The target was TATA-box-binding protein.

Target sequence: MGKMSLKVENVVASIDLHGEIDVEKVASKLDSVQYNPSVFPGAVYKMESFGVTFLIFYSGKLVCTGAKSVETIRKATEKLKRTLESMGMKFKGEPEIQVQNIVAAGDLGFGTLDLDIVALTLPNVEYEPEIFPGVVYRVRNSRMTILIFNSGKVVVSGARTEEDIRRAVEELTRDFEKYGLI

Starting minibinder: MSDRELVERLAKVLKKVLKKEGHRVKPNVVLTDPGEFLIVFRSEKTGEIVALIYVNVKTVREAIQ

The two are predicted to dock like this:
Amino acid sequence: MGKMSLKVENVVASIDLHGEIDVEKVASKLDSVQYNPSVFPGAVYKMESFGVTFLIFYSGKLVCTGAKSVETIRKATEKLKRTLESMGMKFKGEPEIQVQNIVAAGDLGFGTLDLDIVALTLPNVEYEPEIFPGVVYRVRNSRMTILIFNSGKVVVSGARTEEDIRRAVEELTRDFEKYGLI
Amino acid sequence: MSDRELVERLAKVLKKVLKKEGHRVKPNVVLTDPGEFLIVFRSEKTGEIVALIYVNVKTVREAIQ
Repeated sequence: MGKMSLKVENVVASIDLHGEIDVEKVASKLDSVQYNPSVFPGAVYKMESFGVTFLIFYSGKLVCTGAKSVETIRKATEKLKRTLESMGMKFKGEPEIQVQNIVAAGDLGFGTLDLDIVALTLPNVEYEPEIFPGVVYRVRNSRMTILIFNSGKVVVSGARTEEDIRRAVEELTRDFEKYGLI
Repeated sequence: MSDRELVERLAKVLKKVLKKEGHRVKPNVVLTDPGEFLIVFRSEKTGEIVALIYVNVKTVREAIQ
């Protein structure tokens, strides 16, 4: 990363195990599972050995968060698959893992910002300070969002690669220059 | 303000952003570890996940000065 002190905080992946999951059985047999289907259809499972959390759905689809690398996700997914198989579930082929979100946070060197001015000046932003005290900037033609705070710190979300993070930062920096914010 | 409330407020703003892009979604704020949340946006039409936003509350609070 090497960009003005941005650090990767988290890698979120979606996973397809290619087989149905008996989510109620998972919730009854595993420790560290939260499951309330009236609120959220997936079981929330903390796999402490890898320091990750899985969202587990009946369809055989998972979401994994809390990892800092894809390799951790792969290993944790293999362990979960084996655990589910020991409970009698069956899956076809290898898990399909897709990185959906790399989150990075840090400082781009903008200094302290007046977010009212930022929001009036930049296109493609949403700012409702009575609701949330950050500007939500939408990177054009992408899934990426940048949260911009009055300290000048940012959070980049929605990237799938480190190159995406660089592109998001470059686009935001260009807008700041174009509109005279720096 | 609680960690959950802060993240739910972010989710409301993000929902509005997604709506402007043509996505009608329902957010669920899921606690995944102390101080860490995943906002799961699901299509109101299909229930499929449209977006996943990780939030580290400490990072956000430290950024709000």

Every structure and every verdict on binding here came from computation, and none from experiment.

## Positions 18 and 59

Leu18Gln/Thr59Phe gave a large predicted loss against the starting design. In the binder's second helix, Thr59 had hydrogen-bonded to target Glu9. Phenylalanine could not, and lay instead against target Ala105, Gly106, Lys153 and Val155. In the first helix, Leu18 had only grazed target Arg138, and glutamine made no lasting contact. Nearby, binder Lys16 lost target Glu126 and binder Val17 lost target Val136, so the damage had several possible sources.

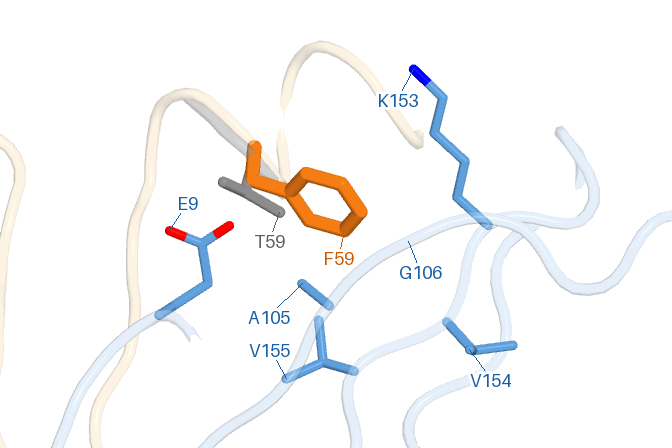
Thr59Phe near target Glu9, Ala105, Lys153 and Val155, with the old side chain gray, the new one orange and target residues blue. Here and below, any dashes link polar atoms that lie close in one sampled model; the text goes by what most predictions agree on, which may be fewer bonds.

## Position 64

Ile64Trp was expected to reduce affinity sharply, and the variant could not be placed reliably on the target. Ile64, in the second helix, had rested against target Pro133 and Phe149. That spot probably had too little room for tryptophan's rings.

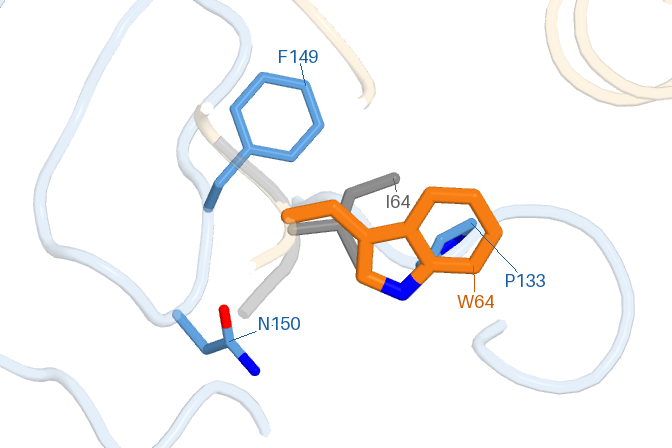
Ile64Trp, laid onto the earlier design's pose, with target Pro133, Phe149 and Asn150.

## Positions 10 and 38

Leu10Ile/Leu38Glu also brought a large predicted loss, with no dependable model of the complex. Leu10, in the first helix, had touched target Phe132 and Leu147, while Leu38, in the second strand, had met target Val12, Leu55 and Thr65. Burying a carboxylate on such a nonpolar surface is usually costly, but this variant could not separate the two mutations.

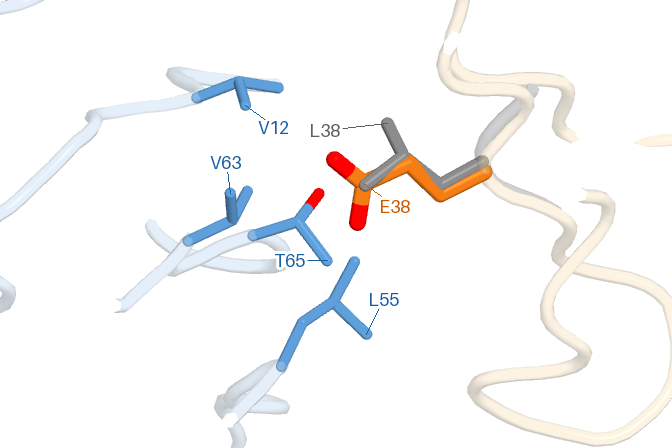
Leu38Glu, laid onto the earlier design's pose, with target Val12, Leu55, Val63 and Thr65.

## Positions 13 and 14

With Val13Pro/Leu14Met, predicted affinity fell steeply and the binding geometry became uncertain. Val13 had contacted target Glu126 and Ile131, and Leu14 target Val136. Proline lacks the backbone hydrogen a helix needs, so it may have distorted the first helix, though methionine could also have contributed.

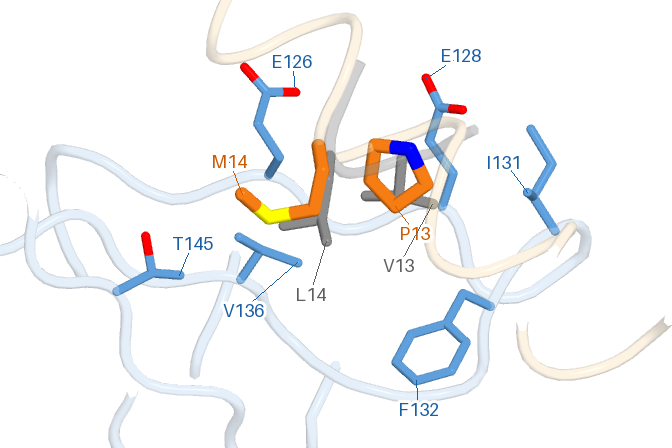
Val13Pro/Leu14Met with target Glu126, Ile131, Phe132 and Val136.

## Positions 9 and 21

Arg9Met/Glu21Arg left predicted affinity about unchanged, and the starting design remained the running best. Both sites lay in the first helix. Methionine kept Arg9's contact with target Ile131 but not the hydrogen bond to its backbone. Arg21 gave up glutamate's salt bridge to target Arg138 and hydrogen-bonded to the backbone of target Arg143 and Met144. Gains and losses may have cancelled.

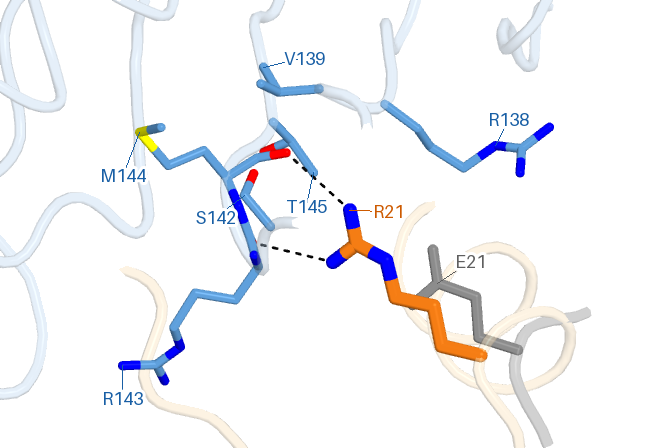
Glu21Arg with target Arg138, Arg143 and Met144.

## Position 10

Leu10Ile on its own produced a large predicted loss and no trustworthy binding arrangement. Isoleucine is as large and as nonpolar as leucine, but it branches closer to the backbone and suits helices less well. The fit against target Phe132 and Leu147 apparently depended on leucine's shape. This mutation alone could therefore have explained the earlier Leu10Ile/Leu38Glu result.

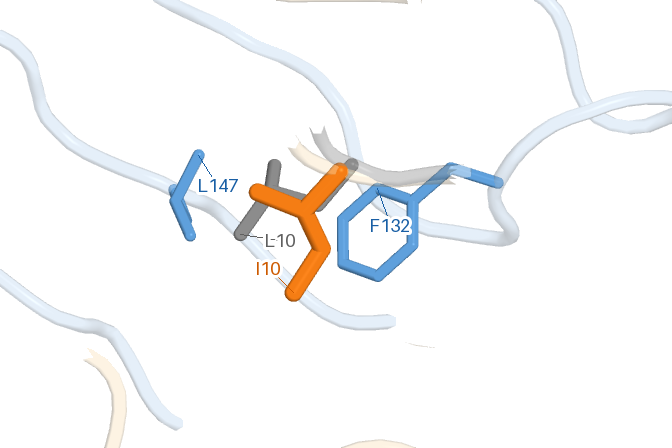
Leu10Ile with target Phe132 and Leu147.

## Positions 13 and 14 again

Val13Asn/Leu14Ala was expected to reduce affinity greatly, and its placement on the target was unreliable. Asparagine put a polar group where valine had met target Ile131, and alanine offered less reach toward target Val136. Both variants at this pair of sites suggested that the helix needed its original nonpolar face, without showing which residue mattered more.

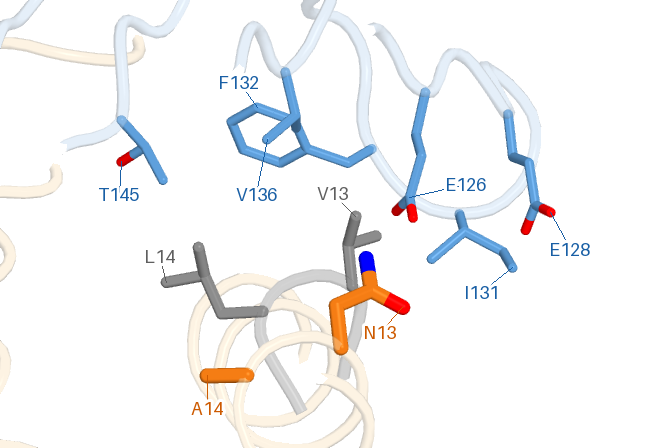
Val13Asn/Leu14Ala with target Glu126, Ile131, Phe132 and Val136.

## Positions 16 and 63

A large predicted loss followed Lys16Arg/Ala63Trp. In the first helix, Lys16 had formed salt bridges with target Glu126 and Glu128, and arginine held only the latter. In the second helix, Trp63 kept alanine's contacts with target Phe149, Ser151 and Lys153 and spread onto Ala105, Gly106, Val154 and Val155. Yet binder Thr59 lost target Glu9, and binder Val17 lost target Val136. The bulky ring may have gained its contacts by displacing its helix.

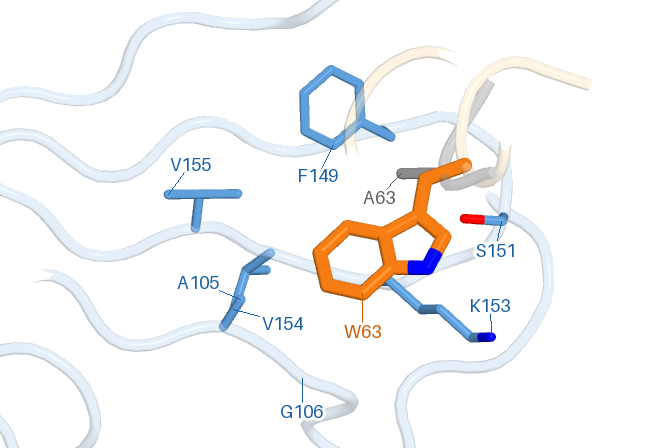
Ala63Trp with target Ala105, Phe149, Ser151, Lys153 and Val155.

## Positions 52 and 63

Leu52Ile/Ala63Trp was likewise a large predicted loss. In the third strand, Ile52 retained leucine's contact with target Val63 and its backbone hydrogen bond to target Asn101, but no longer reached Val12 or Gln100. Binder Leu38 lost target Val12 as well. Trp63 covered the same broad patch as before, and binder Thr59 again lost close contact with target Glu9, which pointed to crowding without proving it.

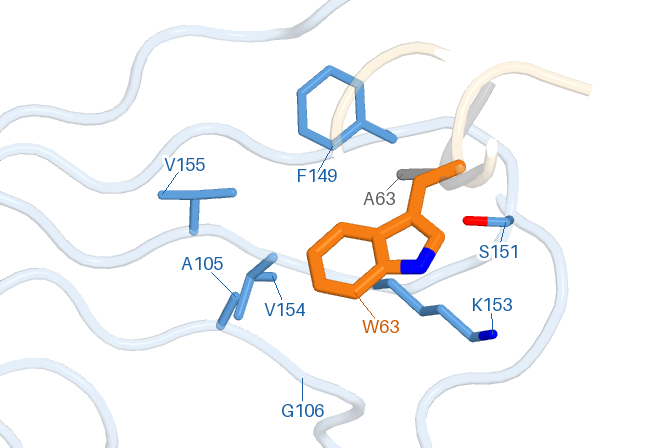
Ala63Trp with target Gly106, Phe149, Lys153, Val154 and Val155.

## Positions 42 and 65

Arg42Met/Gln65Arg made no appreciable difference to predicted affinity and was not kept. In the second strand, methionine touched target Pro41 as arginine had, suggesting that the charge was dispensable. At the binder's end, Arg65 only brushed target Asn150 and Ser151, losing the backbone hydrogen bond to Asn150. A few contacts elsewhere also lapsed without evident cost.

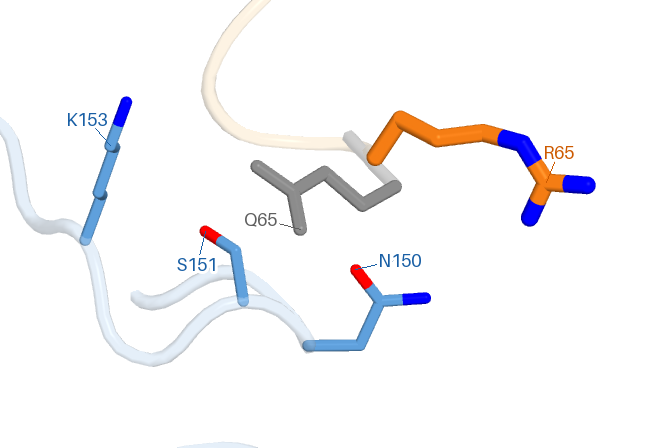
Gln65Arg with target Asn150, Ser151 and Lys153.

## Positions 28 and 38

Asn28Thr/Leu38Glu was expected to reduce affinity severely and yielded no credible complex. Asn28, in the first strand, had hydrogen-bonded to the backbone of target Val39 and touched Phe40. That bond had lapsed harmlessly in the previous variant, so the charge placed beside target Val12 and Leu55 was the likelier cause, although Leu38Glu was never tried alone.

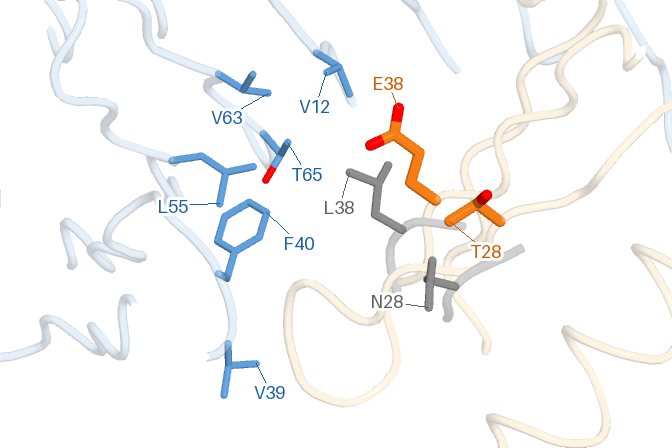
Asn28Thr/Leu38Glu with target Val12, Val39, Phe40 and Leu55.

## Positions 21 and 33

Glu21Leu/Asp33Ser gave a predicted gain and became the running best. Leu21 still lay against target Arg138, without the salt bridge. In the first strand, Ser33 replaced aspartate's salt bridge to target Lys46 with a hydrogen bond. Exposed charge pairs often contribute little because they compete with water, but the contacts did not clearly explain the gain or assign it to either mutation.

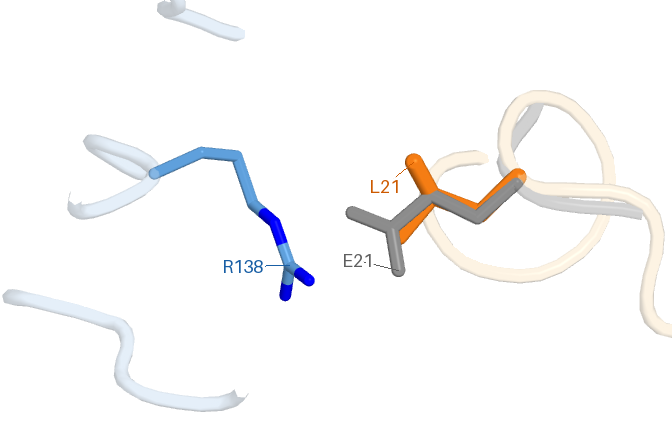
Glu21Leu with target Arg138.

## Position 54

Against this new running best, Tyr54Asp caused a large predicted loss and left the binder's position in doubt. Tyr54, in the third strand, had covered target Asn10 and Val103. A short, charged aspartate probably could not replace the ring's broad surface.

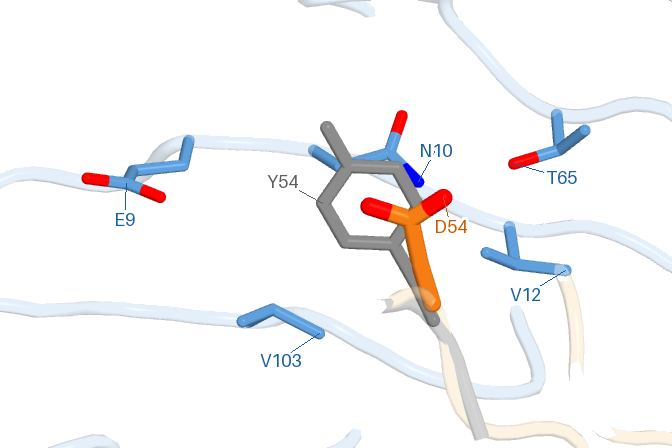
Tyr54Asp with target Glu9, Asn10, Val12 and Val103.

## Positions 20 and 65

Lys20Tyr/Gln65Glu was expected to reduce affinity. Tyrosine removed the first helix's salt bridge from Lys20 to target Glu126 and made only glancing contact. Glu65 largely let go of target Asn150 and Ser151. Since Arg65 had done much the same at no evident cost, the missing salt bridge was a plausible cause, though glutamate's negative charge could also have mattered.

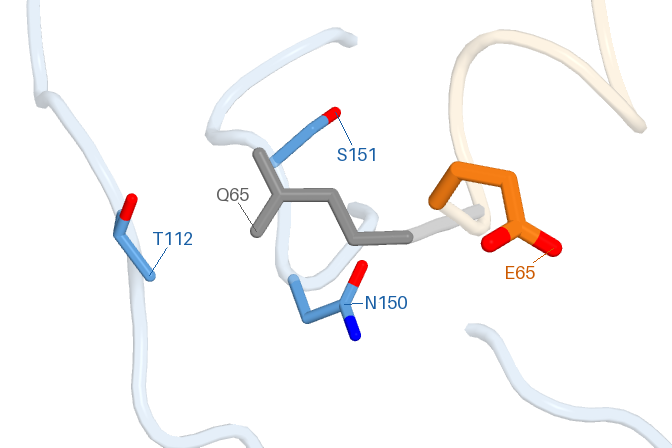
Gln65Glu with target Asn150 and Ser151.

## Positions 42 and 51

Arg42Phe/Ala51Glu was expected to enhance affinity, and both mutations joined the running best. Phe42 kept the contact with target Pro41 and added Phe40, an aromatic partner that neither arginine nor methionine had engaged. In the third strand, Ala51 had made no lasting contact, whereas glutamate formed a salt bridge with target Arg143. Either addition, or both, could have supplied the gain.

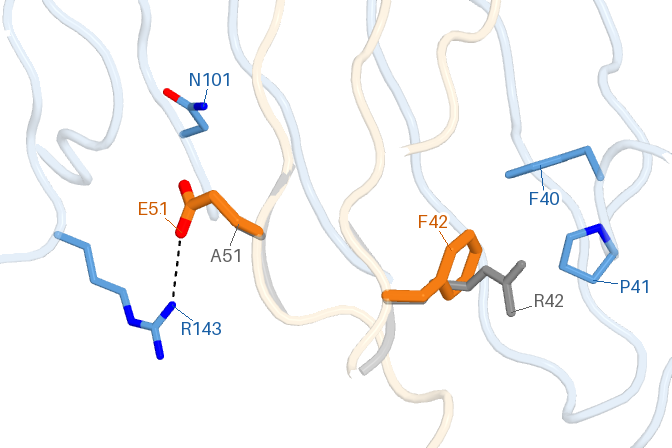
Arg42Phe/Ala51Glu with target Phe40, Pro41 and Arg143.

## Position 53

Ile53Tyr brought a further predicted gain and was carried forward. Ile53, in the third strand, had scarcely reached target Asn101 and Ser157, while the longer tyrosine settled against Ser157, probably filling unused space. The gain came even though binder Lys16 lost its salt bridge to target Glu126.

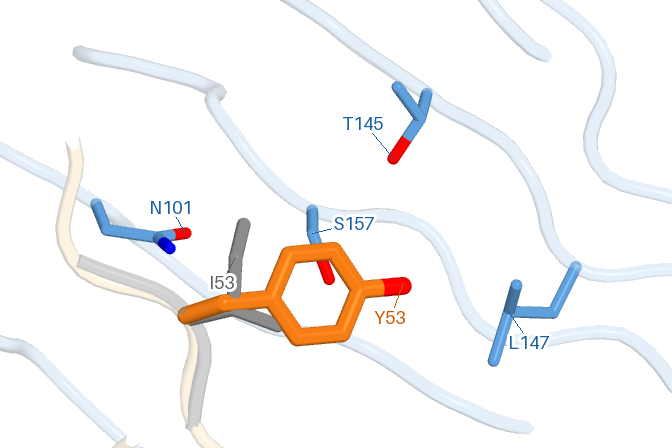
Ile53Tyr with target Asn101, Thr145, Leu147 and Ser157.

## Positions 38 and 49

Leu38Val/Ile49Val led to a large predicted loss. Val38 still touched target Thr65 but fell short of Val12 and Leu55. In a binder loop, Val49 lost isoleucine's contact with target Phe57. Each side chain stayed nonpolar but shed a carbon, so reach seemed to matter at one or both sites.

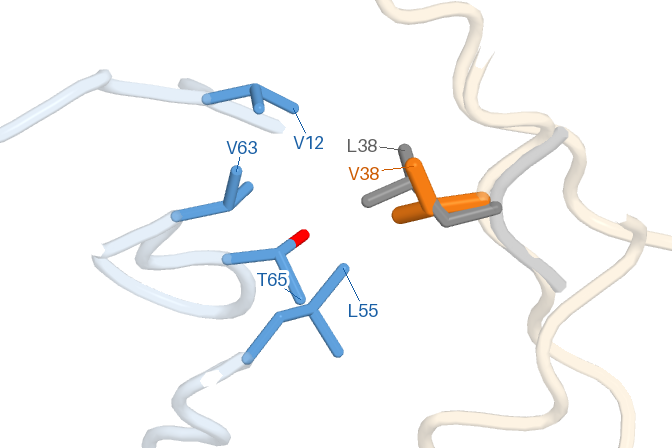
Leu38Val with target Val12, Leu55, Val63 and Thr65.

## Positions 16 and 63 again

Lys16Arg/Ala63Leu was expected to reduce affinity substantially. Arg16 kept the salt bridge to target Glu128, and Leu63 kept alanine's contacts with target Phe149, Ser151 and Lys153. Only binder Arg9's hydrogen bond to the backbone of target Ile131 disappeared, so the contacts explained little. Every enlargement of Ala63 had fared badly, consistent with tight space, but each had come with another mutation.

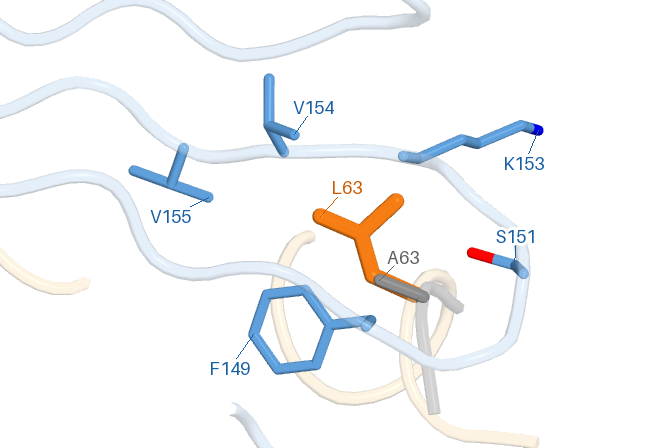
Ala63Leu with target Phe149, Ser151, Lys153 and Val155.

## What the predictions favored

The overall best design carried Glu21Leu/Asp33Ser/Arg42Phe/Ala51Glu/Ile53Tyr. It represented a large predicted gain over the start, with a confidently modelled interface.

Final sequence: MSDRELVERLAKVLKKVLKKLGHRVKPNVVLTSPGEFLIVFFSEKTGEIVELYYVNVKTVREAIQ

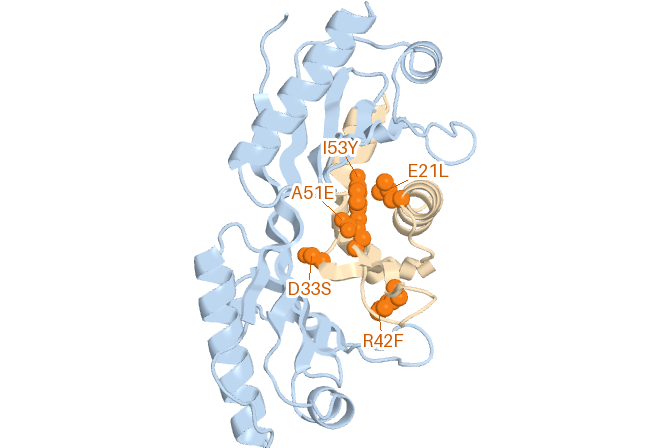
The whole final complex, with the target pale blue, the binder pale orange and the side chains that differ from the start as orange spheres.

The predictions favored closely fitted nonpolar side chains on the binder's helices and strands. Single mutations gave the firmest evidence: leucine at 10 against target Phe132 and Leu147, isoleucine at 64 against Pro133 and Phe149, tyrosine at 54 over Asn10 and Val103, and tyrosine at 53 against Ser157. Paired mutations supported keeping binder Val13, Leu14, Leu38, Ile49 and Leu52, along with a small residue at 63.

Around these, the favored design had phenylalanine at 42 against target Phe40 and Pro41, leucine at 21 beside Arg138, and serine at 33. Binder Glu51, Lys20 and Thr59 supplied polar partners for target Arg143, Glu126 and Glu9, respectively, although none was tested alone.

The predictions argued against acidic residues at binder positions 38 and 54, proline within the first helix, extra bulk at 59, 63 or 64, and shortening or rebranching side chains that already fitted. Added size was favored where a residue had fallen short of the target, as at 53.